Q: What is the target?

A: SP02, a 17 kDa salivary protein from Phlebotomus sand flies, or possibly one domain of it. Its site is mostly helical, with aromatics among lysines and arginines. All structures and binding effects here are predicted by computation, not measured.

Q: The starting sequences are these.

Target: MKQLPVILLASVFLIAKCRSEKPEYKCRRDFKTEDKNCFLSCTFKNCHFIDNKFRIERKNIENYKKFITDYKTLKPNVSEKDLEKHLLDCWDKFQKSPEASTRPEKCEKVNNFERCVIDKNIFDYPIYFNALKKINYITKV

Binder, 87 residues: MTKLEAYKKIKEILEEGYTSSAEETFNKLLDLLDEVEKEMPDDEEAKAMLEALLGVFASFIYVGLDPEPLDAMIEVVENDIKEEEAK

Here is the predicted structure of the unmutated complex.
């Protein structure tokens, strides 16, 4: 295991993009009372799976798809085409969901998007959650 | 508190999650994050673990968490415990 396959190099670039290009503050405790459902959105902003205005654009979908594939979180018989179709379906539902005016509502839309993504039996959950842990290492320099 | 002690507390909280609501589990993890920040302010890995778990539970607060994702989170923290004990 002394060779670096292309997949490992892509994983290094994704990790750097999530943390070093835009290192964000750690997710805040001031979410305890009204905005506690916003912890996922904080992580997703840090990783550019959503933007700073809680929107999901094509770039954000591509970043999320790249995270999923680079960390090999899919079950063995799930193709990247199957993943892309599923992500676009969840993205369409997000775009069509009712407009959110408050921060908790915006965060809940993001939560609904994530639930849509992970509610389909295409992931190896231990691998997926370990990958989320790895990208949530917040290094503040 | 040590990193190993924090990870063991995380495991205990997650194990209670089979019989607790997602919101109760979230609140316990959030309280532990507060404790870790006070007692272990330089341990970014422990904080990142708790923040990742809080993010997952935040997405399930109002609908409940299925056992399979919870099993997976426990497996992840158990592996981190084993790694820490090997040091």
């Amino acid at each position: 295991m002394k060779q670096l396959p292309v997949i490992l190099l892509a994983s290094v670039f994704l990790i750097a993009k999530c943390r070093s290009e835009k290192p964000e503050y750690k997710c805040r405790r001031d979410f305890k009372t009204e905005d506690k459902n916003c912890f996922l959105s904080c992580t997703f902003k840090n990783c550019h799976f959503i933007d700073n205005k809680f929107r999901i654009e094509r770039k954000n979908i591509e970043n999320y798809k790249k995270f999923i594939t680079d960390y090999k979180t899919l079950k063995p018989n799930v193709s990247e085409k199957d993943l892309e179709k599923h992500l676009l379906d969840c993205w369409d539902k997000f775009q069509k969901s009712p407009e959110a005016s408050t921060r908790p509502e915006k965060c809940e839309k993001v939560n609904n998007f994530e639930r849509c993504v992970i509610d389909k039996n295409i992931f190896d959950y231990p691998i997926y959650f370990n990958a989320l842990k790895k990208i949530n290492y917040i290094t503040k320099v | 508190m040590t990193k190993l002690e924090a990870y063991k507390k995380i495991k205990e909280i997650l194990e209670e999650g089979y019989t607790s609501s997602a919101e109760e589990t979230f609140n316990k993890l959030l309280d532990l994050l507060d404790e870790v920040e006070k007692e272990m302010p330089d341990d970014e890995e422990a904080k990142a673990m708790l923040e990742a778990l809080l993010g997952v539970f935040a997405s399930f607060i109002y609908v409940g968490l299925d056992p399979e994702p919870l099993d997976a989170m426990i497996e992840v923290v158990e592996n981190d415990i084993k790694e820490e004990e090997a040091k």

Each mutant builds on the template, the best design so far. How do Glu45→Leu and Asp80→Pro fare?

A: Far worse, with no reliable pose predicted. In the template, Glu45 rests on target Tyr137 and Asp80 forms a salt bridge with target Lys133. Proline removes that charge and may disrupt the binder's fourth helix.

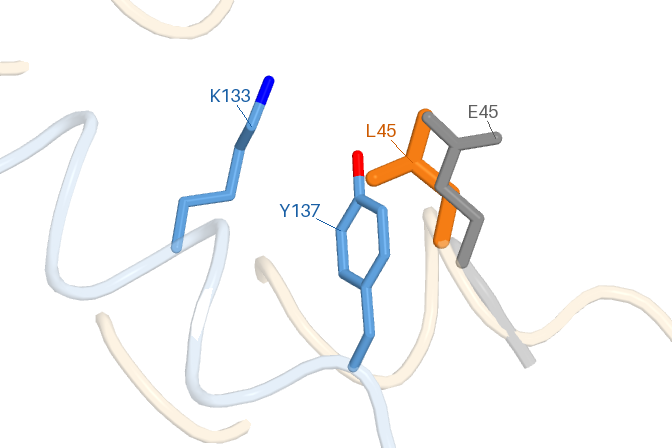
Glu45→Leu overlaid on the template's pose near Lys133 and Tyr137, with the old side chain gray, the new orange and target residues blue. Here and below, any dashes link polar atoms that lie close in one sampled model; a bond that most other predictions lack is treated as absent in the text.

Q: Do Leu33→Lys and Phe60→Asp make a better or worse binder?

A: A far worse one in the model, with no dependable pose. Leu33 has no steady target contact, but Phe60 packs against target Arg115 and Ile118. Aspartate probably cannot replace that broad nonpolar surface.

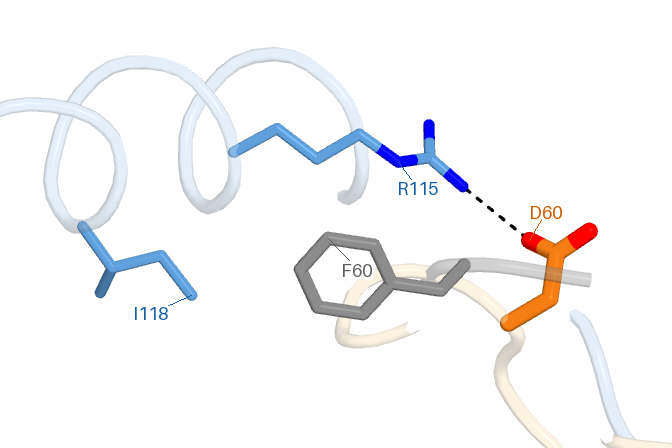
Phe60→Asp beside target Arg115 and Ile118.

Q: Would I regret ordering Ser59→Thr with Ala72→Gly?

A: No, predicted binding improves, and this becomes the template. Thr59 keeps serine's contact with target Asn111 and backbone hydrogen bond to Arg115, and now packs on Glu114 and Arg115, plausibly thanks to its extra methyl. Gly72 largely gives up alanine's packing on target Tyr125, Pro126 and Phe129.

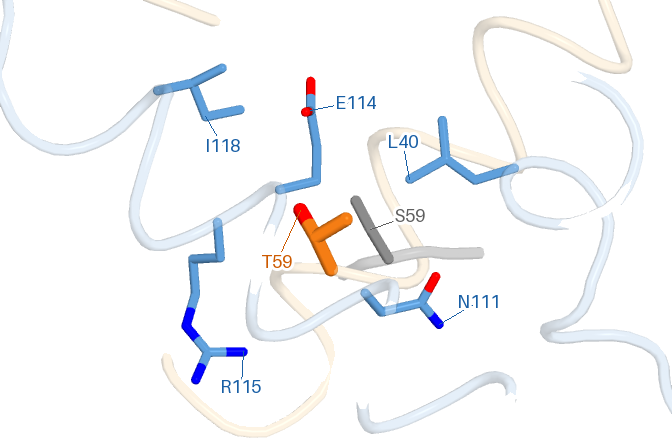
Ser59→Thr among target Asn111, Glu114 and Arg115.

Q: How do Leu65→Ile and Asn79→Glu compare?

A: They are predicted to fare far worse, leaving the pose uncertain. Neither original residue steadily touches the target, so contacts don't explain it.

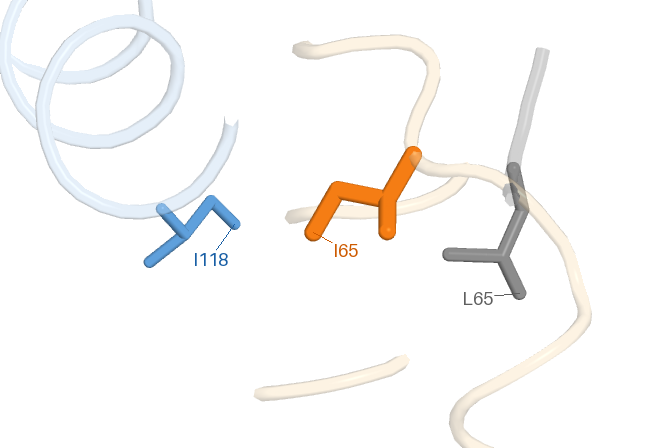
Leu65→Ile near target Ile118.

Q: Better or worse with Gly72→Ala and Glu75→Lys?

A: Neither; predicted binding stays comparable, and the template stands. Ala72 regains its packing on target Tyr125, Pro126 and Phe129, while Lys75 mostly loses glutamate's contact with Pro126. This hints that Thr59 mattered more than Gly72, though Lys75 clouds the comparison.

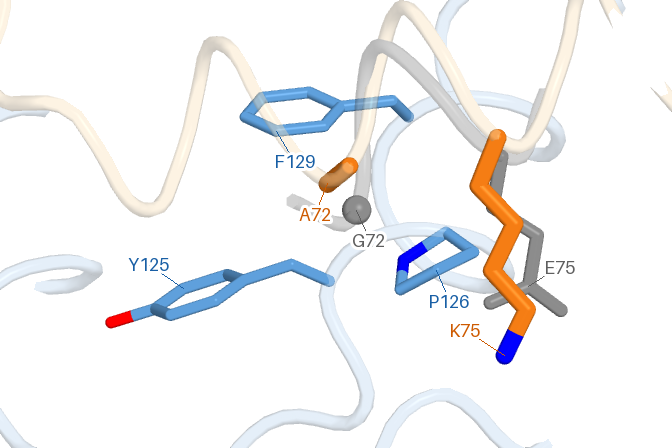
Gly72→Ala and Glu75→Lys by target Tyr125, Pro126 and Phe129.

Q: Would Asp34→Tyr with Glu37→Phe be a purchase to regret?

A: Probably; predicted binding is far worse, with no settled pose. Binder Asp34 grazes target Phe31, and Glu37 packs on it. Two rings may crowd this edge, and they remove negative charge near target Arg28 and Lys32.

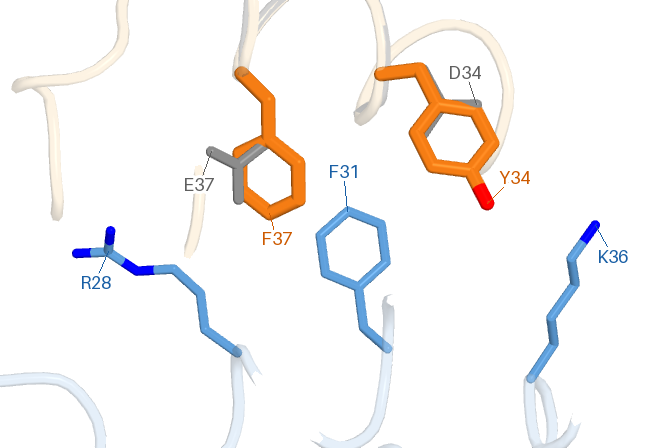
Asp34→Tyr and Glu37→Phe overlaid on the template's pose near target Arg28, Phe31 and Lys36.

Q: How does the mutant with Phe60→Leu and Met73→His fare?

A: Far worse, and the prediction finds no convincing pose. Phe60 covers target Arg115 and Ile118, and Met73 meets target Phe129. A smaller residue at 60 or a more polar one at 73 could weaken that packing.

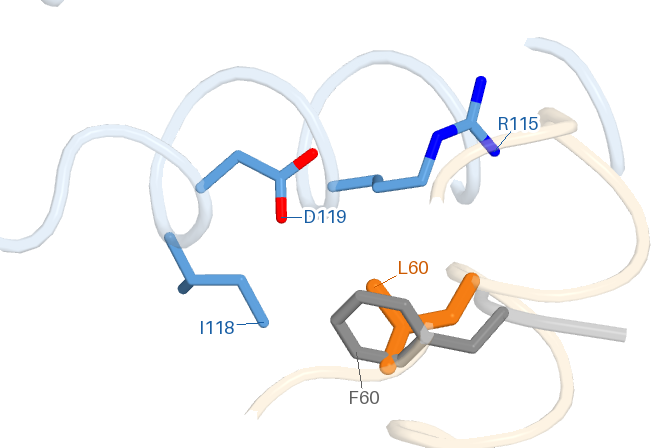
Phe60→Leu overlaid on the template's pose near target Arg115, Ile118 and Asp119.

Q: Is the binder better or worse with Tyr62→Ala and Glu75→Lys?

A: Far worse, as modelled. Ala62, in a binder loop, scarcely reaches target Glu108, where tyrosine packs, and Lys75 only brushes target Pro126. Lys75 is tolerated alongside Ala72, so losing the ring is the likelier cause.

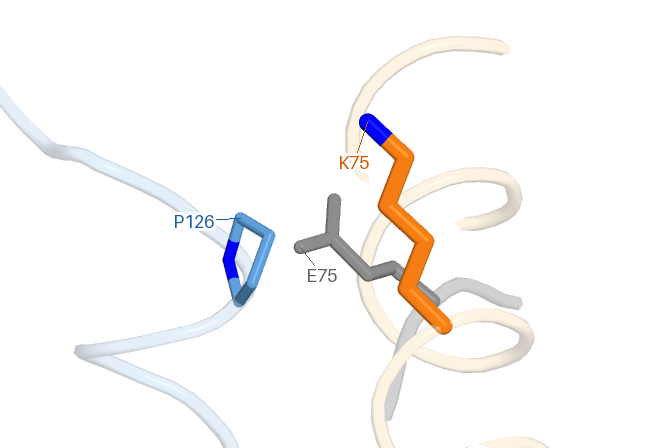
Glu75→Lys beside target Pro126.

Q: Would I regret Glu45→Arg with Ala48→Val?

A: Probably; expected binding falls steeply and the pose is unresolved. Both original residues sit against target Tyr137, and Ala48 makes a backbone hydrogen bond to target Asn136. Valine may be too bulky, and arginine may repel target Lys133.

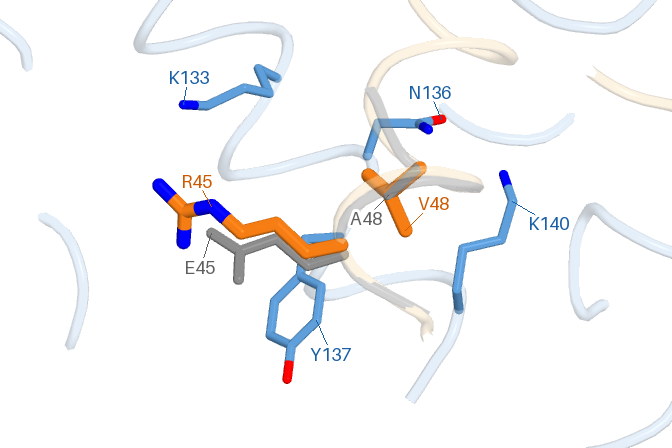
Ala48→Val and Glu45→Arg overlaid on the template's pose near target Lys133, Asn136, Tyr137 and Lys140.

Q: How do Gly55→Ile and Glu75→Lys fare?

A: Far worse in the prediction. Gly55, in the binder's third helix, hardly meets target Phe39 and Leu40. Isoleucine reaches Phe39 and Thr43, but the pose shifts and Lys75 leaves target Pro126. Branching next to the backbone may fit poorly at 55.

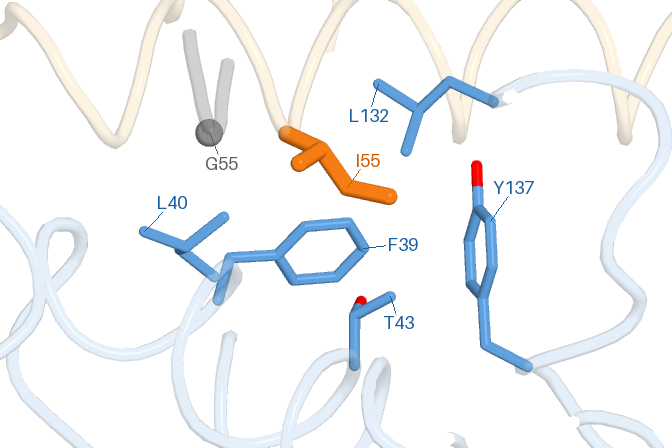
Gly55→Ile among target Phe39, Leu40 and Thr43.

Q: Do Leu30→Ala and Glu68→Arg give a better or worse binder?

A: A far worse one, with no trustworthy predicted pose. Leu30 lies against target Phe31 and Phe39, and Glu68 against target Tyr125. Alanine probably leaves a gap, though the charge reversal could also be responsible.

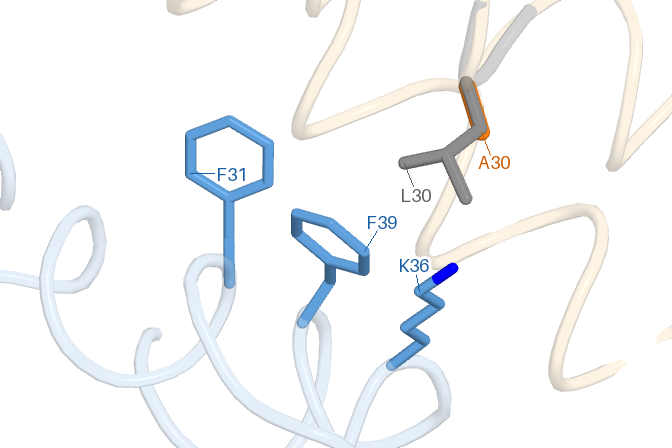
Leu30→Ala overlaid on the template's pose near target Phe31, Lys36 and Phe39.

Q: Is Glu51→Ala with Glu75→Gln an order I'd regret?

A: No, computed binding improves, and both swaps enter the template. Ala51 gives up glutamate's salt bridge with target Lys140 and most of its packing on Phe39, while Gln75 stays on target Pro126. Binder Ala52 now meets target Leu132, so a smaller residue at 51 may let the helix settle closer.

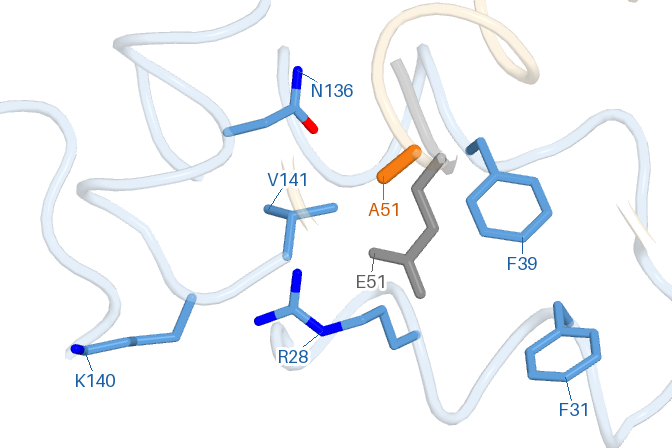
Glu51→Ala near target Phe39, Asn136 and Lys140.

Q: How do Phe60→Leu and Tyr62→His compare?

A: They are predicted to fare worse. Leu60 loses phenylalanine's hold on target Arg115 and Ile118, and His62 only skims target Glu108, where tyrosine packs. Both positions appear to prefer large rings.

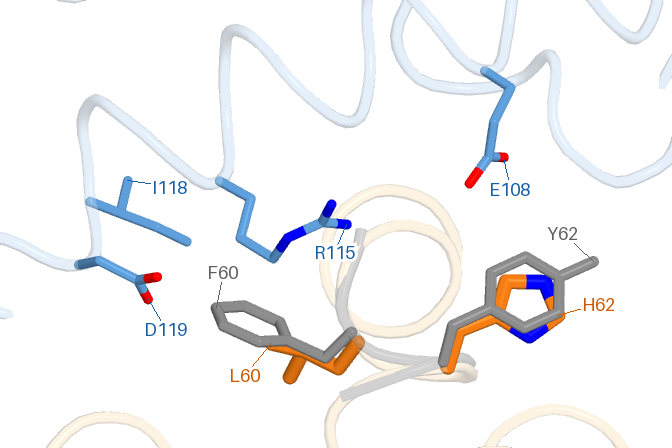
Phe60→Leu and Tyr62→His near target Glu108, Arg115 and Ile118.

Q: Better or worse with Gly55→Met and Pro69→Ile?

A: Better in the model, making this the template. Where glycine makes little contact, Met55 packs on target Phe39, Leu40, Thr43 and Phe44. Its flexible, unbranched chain may fit where isoleucine does not. Ile69 keeps proline's contacts with target Tyr125 and Phe129 and adds Ile118, so either swap could drive the gain. Binder Tyr62 leaves target Glu108, suggesting that particular contact is dispensable.

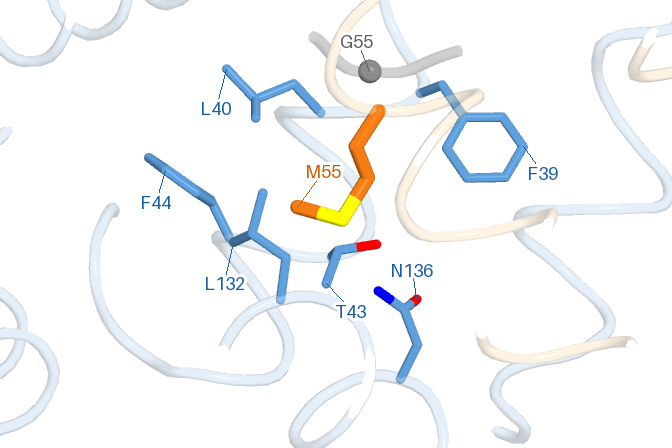
Gly55→Met among target Phe39, Leu40, Thr43 and Phe44.

Q: Would I regret Glu44→Ile with Leu54→Ala?

A: Not really; predicted binding is about unchanged, so the template stays. Ile44 still meets target Tyr137 and Ala54 still meets target Phe39, which suggests some latitude at both positions.

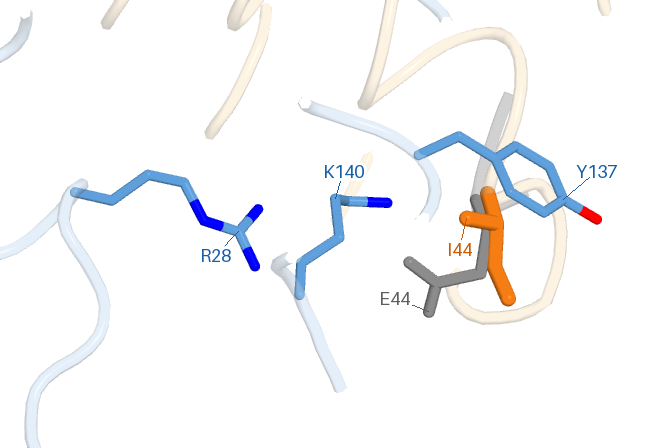
Glu44→Ile near target Arg28, Tyr137 and Lys140.

Q: How do Met55→Leu and Val56→Thr fare?

A: Worse, by prediction. Leu55 keeps target Phe39, Leu40 and Thr43 but trades Phe44 for Leu132. Thr56 stays on target Phe129, bringing a hydroxyl to a nonpolar contact. Shorter reach or added polarity could explain the loss.

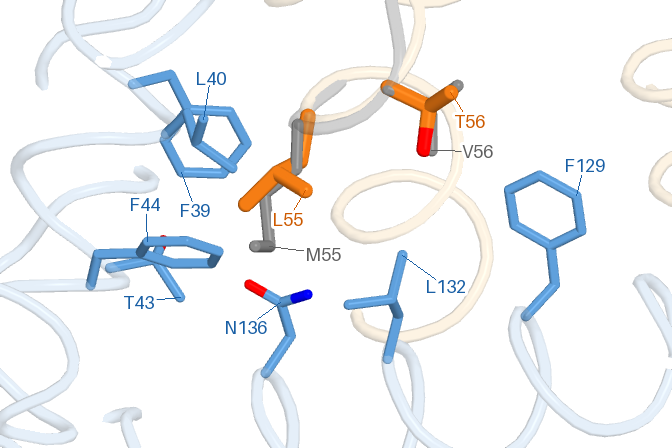
Met55→Leu and Val56→Thr near target Phe39, Phe44, Phe129 and Leu132.

Q: Do Glu45→Asp and Lys47→Gln make a better or worse binder?

A: Neither; modelled binding is comparable, and the template stands. The shorter Asp45 loses glutamate's salt bridge with target Lys133, while Gln47 removes a positive charge near target Arg28, and binder Glu44 pairs with target Lys140. These effects may cancel.

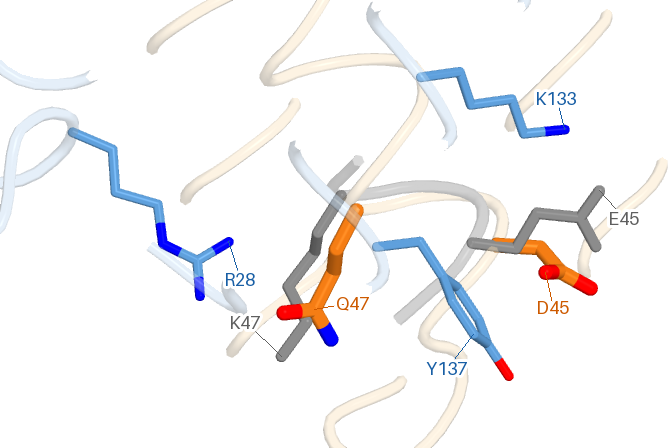
Glu45→Asp and Lys47→Gln near target Arg28, Lys133 and Tyr137.

Q: Which design is best overall?

A: The one carrying Glu51→Ala, Gly55→Met, Ser59→Thr, Pro69→Ile, Ala72→Gly and Glu75→Gln. It is predicted to bind far better than the start, with a confidently modelled interface.

Its sequence: MTKLEAYKKIKEILEEGYTSSAEETFNKLLDLLDEVEKEMPDDEEAKAMLAALLMVFATFIYVGLDPEILDGMIQVVENDIKEEEAK

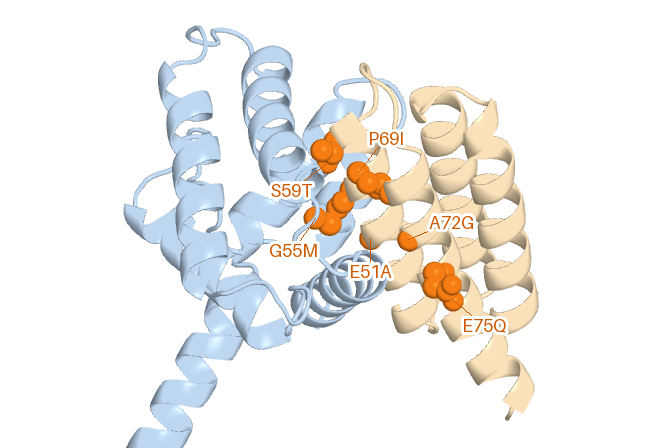
The final complex, with the target pale blue, the binder pale orange and side chains that differ from the start as orange spheres.

Q: What does this target want from a binder?

A: The predictions favor a nonpolar center: methionine at binder position 55 against target Phe39, Leu40, Thr43 and Phe44, and Val56, Ile69 and Met73 around target Phe129. They favor Thr59 and Phe60 against target Arg115, a large ring at 62, leucine at 30 and small residues at 48 and 51. At the rim, acidic side chains suit the target's positive charges: binder Glu23 pairs with Lys36, Asp34 with Lys32, Glu37 with Arg28, and Glu45 and Asp80 with Lys133.

They disfavor shrinking 30, 60 or 62, branched residues at 48 or 55, rings at 34 and 37, arginine at 45 and proline at 80. Every swap comes with a partner, so each preference remains an inference.